# Substitutions in an antibody Fv against a BrnT family toxin

The target is a BrnT family toxin from an unclassified Massilia.

Target sequence: MLLWDENKRRQNLLSHGVDFALLEQSFGLPMQTEEDKTYAYGEQRLRSICWYYDRAVVVVWTPAGDDARIISSWKANHCETRKYLEEFSFPRSG

Starting heavy and light chains, each numbered sequentially: VH: QVQLKESGPGLVAPSQSLSITCTVSGFSLTDFGVNWVRQPPGKGLEWLGMIYNRYLISYNSALKSRLSISKDNSKSQVFLKMNSLHTDDTARYYCAREYSFRSDYWGQGTTLTVSS VL: DIQMTQSPASLSASVGETVTITCRASGNIKNKVAWYQQKQGKSPQLLVYYASNLEDGVPSRFSGSGSGTQYSLKINSLQPEDFGSYYCQHHQGFTITFGGGTKLEIK

Predicted starting complex, target first:
């Protein structure tokens, strides 16, 4: 299940056009995930390329037990989008 | 005391599927990842995949189309499934606890033989 | 994908000698390297993580070093219990690669 801070969700929607509440479907599709910084005991930030309706987005999140706490999300750049589509063989549209 | 133990079928025919269970104790699967690693007889270690969280599963790219890793946190079990077995899949299969860029505890491994 | 090349593939040495095993990556792996020992018929055991951190309980004669694309495991003053196989491991995000291994044999 996805978790977030409601104020951050609203700001992210206004600033980047990505609503955290709609990322549940994206997390049900293939994801390209890397560590966002050095992992240690405690919070680990992850950076995922996900599919969000008709485009790739970047999602920064952290594990919360078996759940995902969403920190931020924005539109993926051209290189990131191409890399995603090459790996998962999605038909390009739009 | 941290322990991992693999259990599997031992012998499987080619083209069939493998299912191996890793049962863990002494730690929670919500706090640690688990790696799957195999070792063909007389050869080196080959990483198969890792599950850390229900949204964070990664696979060896050469084997990804045949692999599926899942877990049941309440049973303290991690599952490895591999389809379309070949004789080259004969190996000892290990699960290992993953933590902070290292696999610190390993199971004893279970041997799979793929043979007619 | 980053490839790991481990050398030498085999090595003969005497008790008391110092040996070095090397892993070279095809790209910068930012110290995300671990080293494992595997004695025949046994599971791998962690020696070193994050390039240079010694795992608890591992003798201080083992040490790891390196940066960028080249990393090494050094074993000072070999003991009889040190003979076996050694593997480097690299993390790239949540993808793991093992080196091909080094068999360390008594001379």
């Amino acid at each position: 299940m996805l978790l977030w801070d409601e104020n951050k969700r609203r700001q992210n929607l206004l600033s980047h056009g990505v609503d955290f509440a709609l990322l549940e479907q994206s997390f049900g599709l293939p994801m390209q995930t890397e560590e966002d910084k050095t992992y240690a005991y405690g919070e680990q930030r992850l950076r995922s390329i996900c599919w969000y309706y008709d485009r790739a987005v970047v999602v920064v999140w952290t594990p919360a037990g078996d759940d995902a706490r969403i920190i931020s999300s924005w539109k993926a750049n051209h290189c990131e989008t191409r890399k995603y589509l090459e790996e998962f063989s999605f038909p390009r549209s739009g | 005391q941290v322990q991992l133990k693999e259990s599997g079928p031992g012998l499987v025919a080619p083209s069939q599927s493998l299912s191996i269970t890793c049962t863990v104790s002494g730690f929670s699967l919500t706090d640690f990842g688990v790696n799957w690693v195999r070792q063909p007889p007389g050869k080196g270690l080959e990483w198969l995949g890792m599950i850390y969280n229900r949204y964070l599963i990664s696979y060896n790219s050469a084997l990804k189309s045949r692999l599926s890793i899942s877990k049941d946190n309440s049973k303290s079990q991690v599952f490895l499934k591999m389809n379309s077995l070949h004789t080259d899949d004969t190996a000892r299969y290990y699960c290992a606890r993953e933590y902070s860029f290292r696999s610190d505890y390993w199971g004893q491994g279970t041997t799979l033989t793929v043979s007619s | 994908d980053i490839q790991m090349t481990q050398s030498p593939a085999s090595l003969s040495a005497s008790v008391g000698e110092t040996v070095t095993i090397t892993c070279r990556a095809s790209g910068n792996i930012k110290n995300k390297v671990a080293w494992y020992q595997q004695k025949q018929g046994k599971s791998p055991q962690l020696l070193v993580y994050y390039a240079s951190n010694l795992e608890d309980g591992v003798p201080s004669r083992f040490s790891g070093s390196g940066s960028g694309t080249q990393y090494s495991l050094k074993i000072n003053s070999l003991q009889p219990e040190d003979f076996g196989s050694y593997y480097c491991q690299h993390h790239q995000g949540f993808t793991i690669t093992f080196g091909g291994g080094t068999k360390l044999e008594i001379k």

All structures here are predictions, and every outcome is computed from them rather than measured.

## Heavy serine 100 to arginine

Arginine at this CDR-H3 position is predicted to be beneficial, and the variant becomes the incumbent. Neither Ser100 nor Arg100 holds a steady contact with the target, so the contacts leave the gain unexplained.

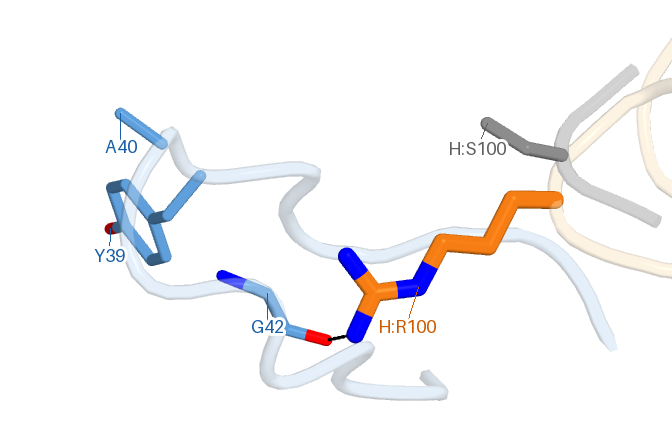
Heavy serine 100 to arginine near target Tyr39, Ala40 and Gly42, with the old side chain gray, the new one orange and target residues blue. Each close-up shows one of several predicted models, with close polar atoms joined by dashes; some don't hold up in repeat predictions, and the text doesn't count them.

## Light lysine 30 to aspartate

This charge reversal in CDR-L1 is expected to help and is carried forward. Again, neither side chain consistently touches the target. Charges can act at a distance, but no direct interaction accounts for the result.

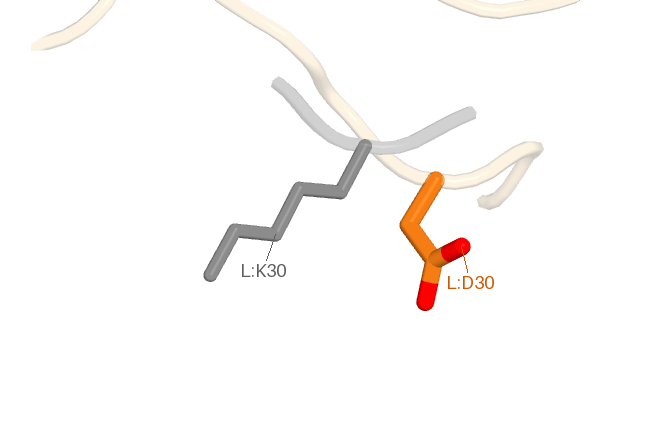
Light lysine 30 to aspartate, with no target residue close enough to draw.

## Heavy tyrosine 55 to phenylalanine

The predicted effect is negative, so tyrosine stays. In CDR-H2, Tyr55 rests against target Leu2, Phe27, Trp61, Asp67 and Ala68 and hydrogen-bonds to the backbone of Met1. Phenylalanine keeps the packing but loses the bond. Since the residues differ only by a hydroxyl, that bond probably matters.

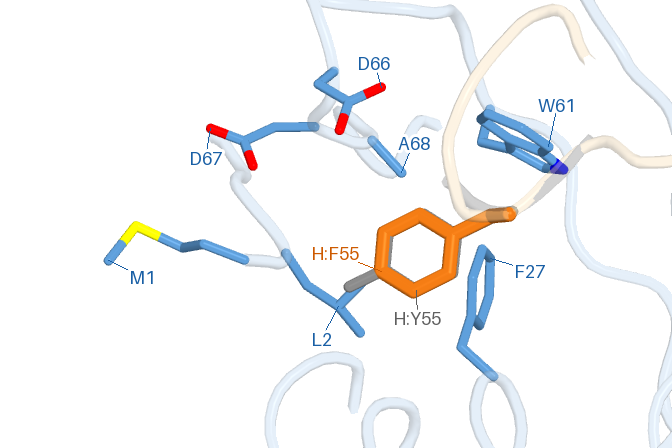
Heavy tyrosine 55 to phenylalanine among target Met1, Leu2, Phe27 and Trp61.

## Heavy tyrosine 55 to lysine

With lysine here, the variant is expected to be a much weaker binder and is dropped. It can no longer be placed reliably on the target. A flexible, charged chain is presumably a poor substitute for a flat ring among target Leu2, Phe27 and Trp61.

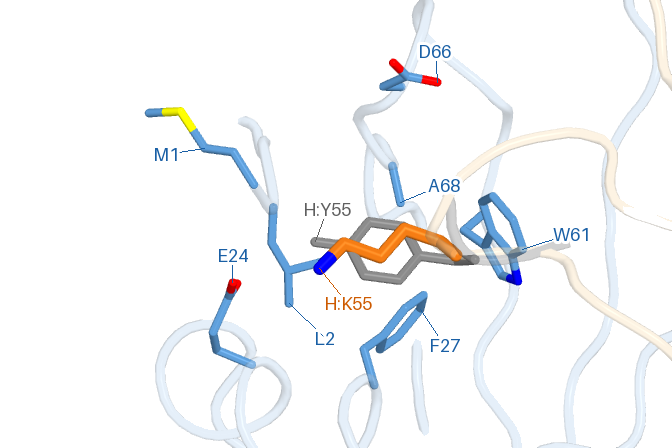
Heavy tyrosine 55 to lysine beside target Leu2, Glu24, Phe27 and Trp61.

## Heavy leucine 56 to glutamate

Glutamate is predicted to be strongly deleterious, and the incumbent stands. Leu56, also in CDR-H2, lies against Thr33 on a target strand, whereas the variant has no trustworthy docked position. A likely cause is the cost of stripping water from a carboxylate at a site suited to a nonpolar group.

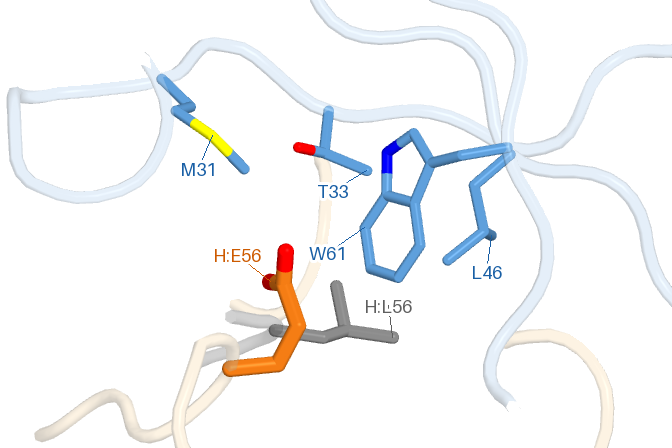
Heavy leucine 56 to glutamate near target Met31, Thr33, Leu46 and Trp61.

## Heavy threonine 30 to leucine and tyrosine 52 to methionine

Together these substitutions are expected to help, giving a new incumbent. In CDR-H1, Thr30 only grazes target Gly65 and Asp66, while Leu30 settles against Gly65. In CDR-H2, Tyr52 brushes target Gln44 and Pro63, and Met52 has no lasting contact. Either the added packing or the removal of a bulky ring could contribute.

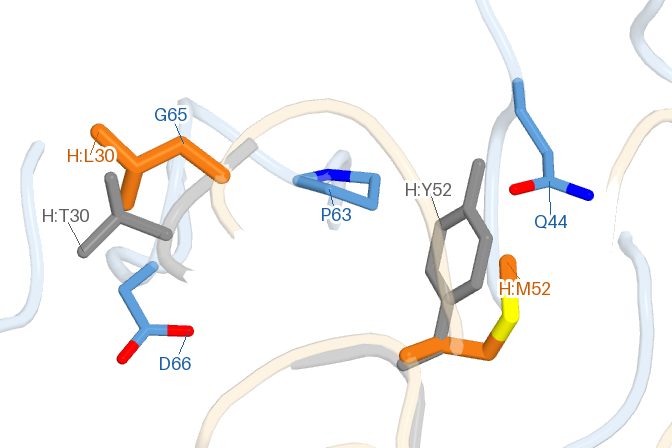
Heavy threonine 30 to leucine and tyrosine 52 to methionine, with target Gln44, Pro63, Gly65 and Asp66.

## Heavy leucine 30 to isoleucine and tyrosine 55 to leucine

This pair is expected to hurt badly and is discarded. Leu30 touches target Gly65 and Tyr55 occupies the site by Phe27 and Trp61, but the variant's placement is uncertain. Losing the ring and hydroxyl is the likelier cause, given the other results at heavy 55, though isoleucine may share the blame.

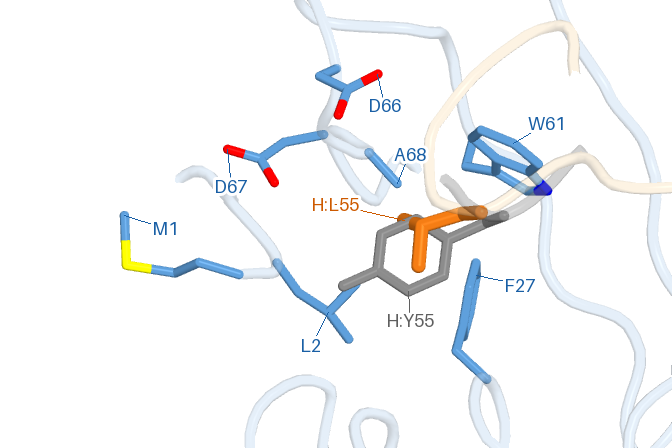
Heavy tyrosine 55 to leucine among target Met1, Leu2, Phe27 and Trp61.

## Heavy leucine 30 to threonine, heavy methionine 52 to glutamate and light threonine 95 to proline

The predicted effect is strongly negative, and none of these is kept. Of the original residues, only Leu30 has a steady partner, target Gly65. No dependable complex emerges for the variant. Glutamate may bring an unwelcome charge and proline may distort CDR-L3, but their effects cannot be separated.

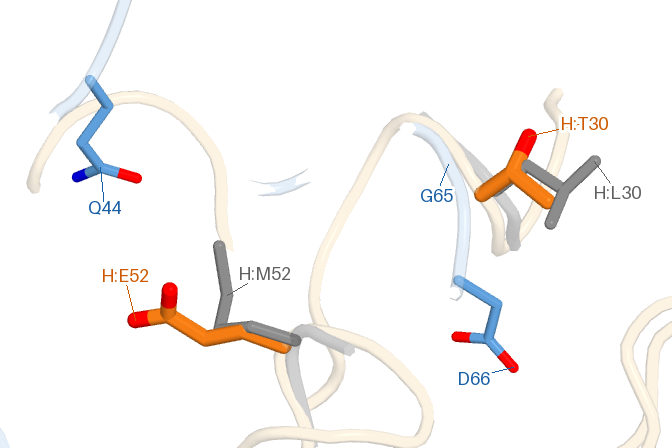
Heavy leucine 30 to threonine and methionine 52 to glutamate, overlaid on the earlier pose near target Gln44, Gly65 and Asp66.

## Heavy tyrosine 55 to proline

Proline is expected to make a far weaker binder, so the incumbent remains. The model finds no convincing way to dock it. Proline cannot reproduce tyrosine's aromatic packing or its bond to target Met1, and it may also bend CDR-H2.

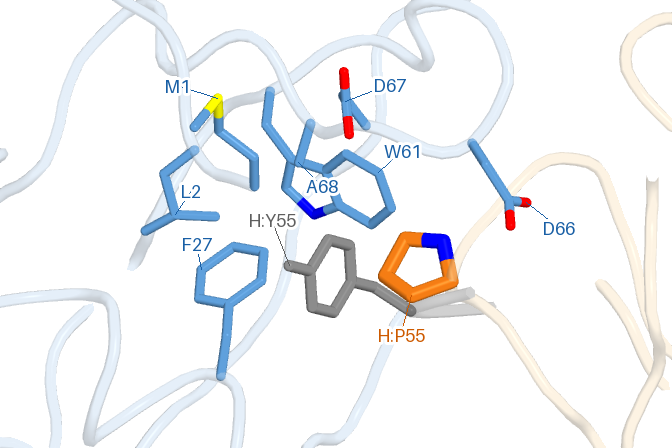
Heavy tyrosine 55 to proline, overlaid on the earlier pose with target Met1, Phe27 and Trp61.

## Heavy arginine 54 to tyrosine

This CDR-H2 substitution is predicted to be highly deleterious and is rejected. Arg54 lies against target Asp66 and hydrogen-bonds to it through its own backbone; with tyrosine, the binding geometry is unresolved. Tyrosine could make the same backbone bond, so the lost positive charge or the rigid ring may be responsible.

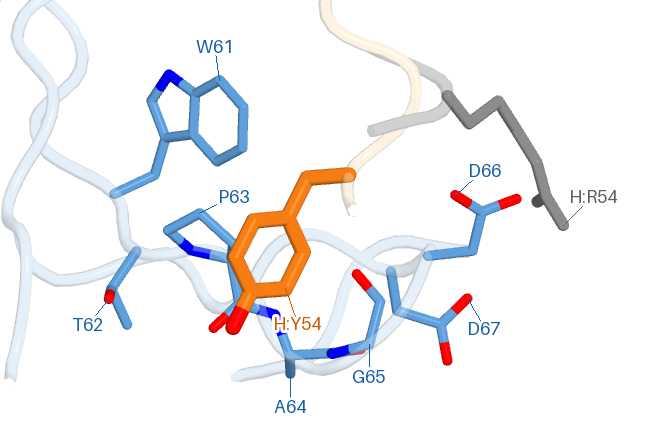
Heavy arginine 54 to tyrosine, overlaid on the earlier pose along target Trp61 to Asp67.

## Light glutamine 92 to lysine and phenylalanine 94 to tyrosine

These CDR-L3 substitutions are predicted to be neutral, leaving the incumbent in place. Tyr94 keeps phenylalanine's contacts with target Glu34, Glu35 and Leu46, loses Thr33 and adds a hydrogen bond to Gln44. Lys92 puts a positive charge near target Lys37, where glutamine had no steady partner. Heavy Arg54 also loses its packing against Asp66. Gains and losses may cancel.

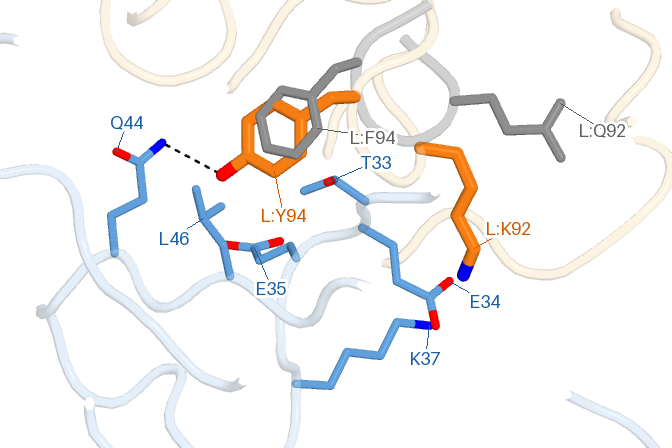
Light glutamine 92 to lysine and phenylalanine 94 to tyrosine, with target Glu35, Lys37, Gln44 and Leu46.

## Heavy tyrosine 55 to asparagine

Asparagine is expected to hurt severely and is not adopted. The variant has no well-defined position on the target. An amide can form hydrogen bonds, but it is probably too short and polar to replace a ring that covers target Phe27 and Trp61 while reaching Met1.

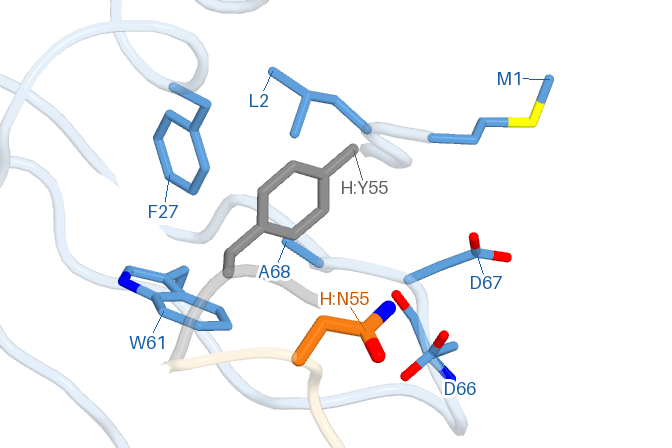
Heavy tyrosine 55 to asparagine, overlaid on the earlier pose with target Met1, Phe27 and Trp61.

## Light glutamate 55 to alanine, glutamine 92 to lysine and glycine 93 to serine

The combination is expected to be a stronger binder and takes over as the incumbent. Ser93 meets target Glu34, a contact glycine lacks. Light positions 55, in CDR-L2, and 92 make no steady contact before or after. The added positive net charge may suit the target's acidic strand, but no substitution can be credited alone.

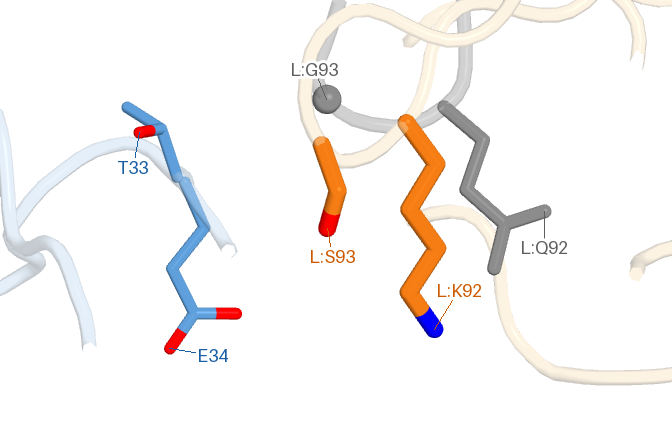
Light glutamine 92 to lysine and glycine 93 to serine, beside target Thr33 and Glu34.

## Heavy asparagine 53 to aspartate, heavy arginine 54 to serine and light phenylalanine 94 to valine

The predicted effect is large and negative, so all are discarded. Asn53 hydrogen-bonds to the backbone of target Gly65 and Asp67, Arg54 engages Asp66, and Phe94 covers Thr33 to Glu35 and Leu46. The variant cannot be docked with confidence. Plausibly, CDR-H2 becomes too negative for the acidic loop while valine covers too little of the strand.

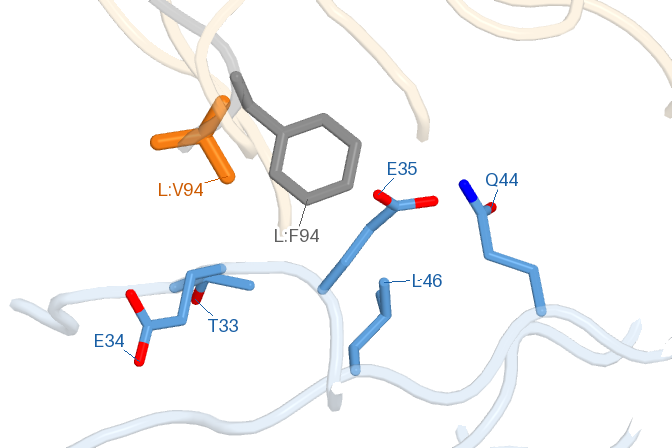
Light phenylalanine 94 to valine, overlaid on the earlier pose with target Thr33, Glu34, Glu35 and Leu46.

## Heavy leucine 30 to threonine, light asparagine 31 to glycine and light lysine 32 to serine

This set is predicted to be beneficial and becomes the incumbent. Threonine loosens leucine's contact with target Gly65 and Asp66. In CDR-L1, Lys32's salt bridge to target Glu35 disappears, and Gly31 and Ser32 just skim Lys37.

Elsewhere, heavy Tyr55 gains a hydrogen bond to target Glu24, and heavy Leu56 exchanges Thr33 for Leu46 and Trp61. Heavy Arg54 loses its bond to Asp66, and light Phe94 leaves Glu34. The smaller side chains may let the Fv seat itself differently, which could outweigh a lost salt bridge.

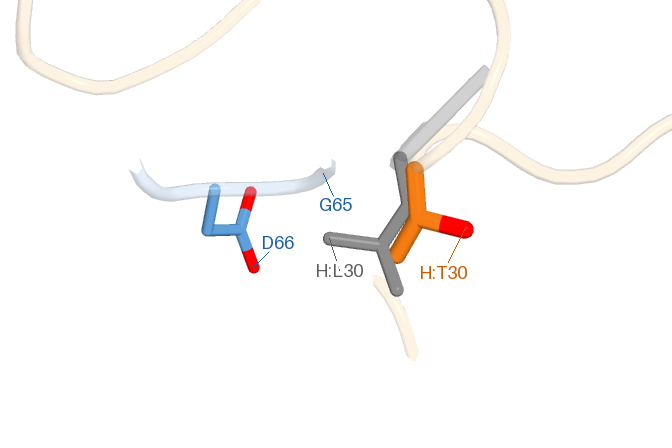
Heavy leucine 30 to threonine beside target Gly65 and Asp66.

## Heavy phenylalanine 101 to tyrosine

The added hydroxyl in CDR-H3 is expected to hurt, and phenylalanine is retained. Phe101 lies against target Glu35 and Leu46; tyrosine trades that packing for a hydrogen bond to Glu35. Heavy Arg100 loses the salt bridge it now makes with Glu35, and heavy Leu56 leaves Trp61. Heavy-chain contacts with target Asp66, Thr33 and Glu87 return but apparently do not compensate.

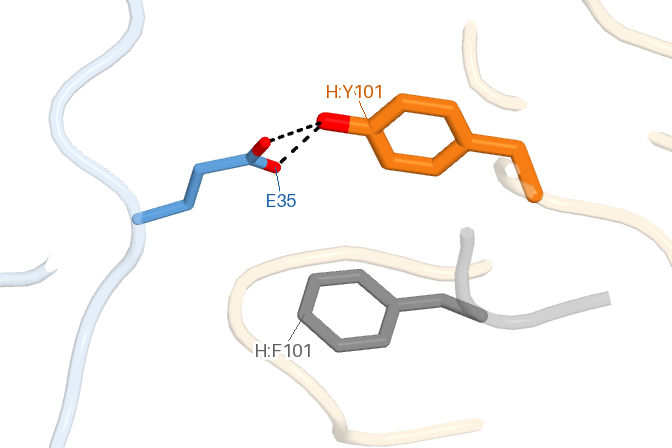
Heavy phenylalanine 101 to tyrosine beside target Glu35, with the old binder overlaid on the new pose.

## Heavy phenylalanine 32 to tyrosine

The predicted effect of this CDR-H1 substitution is negligible, and the incumbent is unchanged. Neither ring makes steady contact with the target, consistent with the hydroxyl mattering little here.

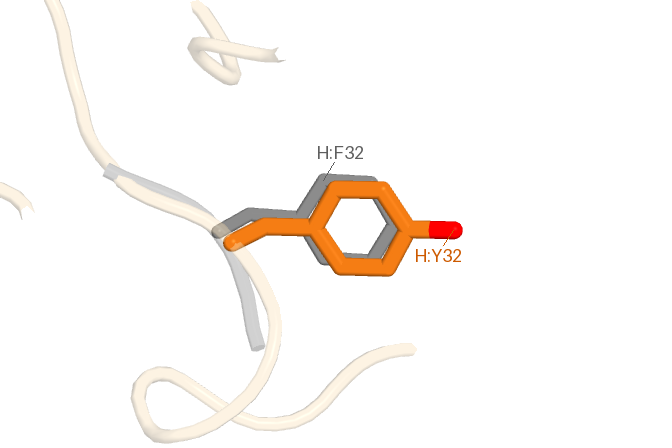
Heavy phenylalanine 32 to tyrosine, with no target residue close enough to draw.

## The final design and what the target wants

The best design carries heavy Met52 and Arg100 with light Asp30, Gly31, Ser32, Ala55, Lys92 and Ser93. It is expected to be a much stronger binder than the starting Fv, and its interface is modelled with confidence.

Final sequences: VH: QVQLKESGPGLVAPSQSLSITCTVSGFSLTDFGVNWVRQPPGKGLEWLGMIMNRYLISYNSALKSRLSISKDNSKSQVFLKMNSLHTDDTARYYCAREYRFRSDYWGQGTTLTVSS VL: DIQMTQSPASLSASVGETVTITCRASGNIDGSVAWYQQKQGKSPQLLVYYASNLADGVPSRFSGSGSGTQYSLKINSLQPEDFGSYYCQHHKSFTITFGGGTKLEIK

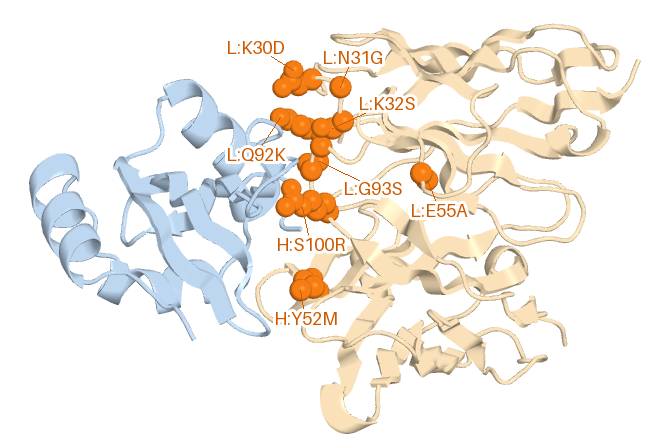
The final complex, with the target pale blue, the binder pale orange and side chains that differ from the start as orange spheres.

The predictions most clearly favor tyrosine at heavy 55, with its ring against target Leu2, Phe27 and Trp61 and hydrogen bonds to Met1 and Glu24. Beside it, they favor nonpolar leucine at heavy 56, against Leu46 and Trp61.

The acidic loop around target Asp66 is met by hydrogen-bonding and basic groups: heavy Asn53, Lys71 and Asn73. Arginine is preferred to tyrosine at heavy 54, although it has no steady contact in the final model.

Around target Glu35, the predictions favor a positive charge beside nonpolar rings. Heavy Arg100 forms a salt bridge with Glu35 and bonds to the backbone of Tyr39, Ala40 and Gly42, while heavy Phe101 covers Glu35 and Leu46. Light Lys92 and Phe94 make backbone bonds along the target strand at Glu35 and Thr33. Light Asp30, Tyr50 and Asn53 add hydrogen bonds to target Lys37, Glu35 and Tyr41, respectively, and small residues are accommodated at light 31 and 32.

The predictions disfavor losing the ring or hydroxyl at heavy 55, placing an acid at heavy 56, and adding a hydroxyl at heavy 101, where a new hydrogen bond comes at the expense of packing and a salt bridge.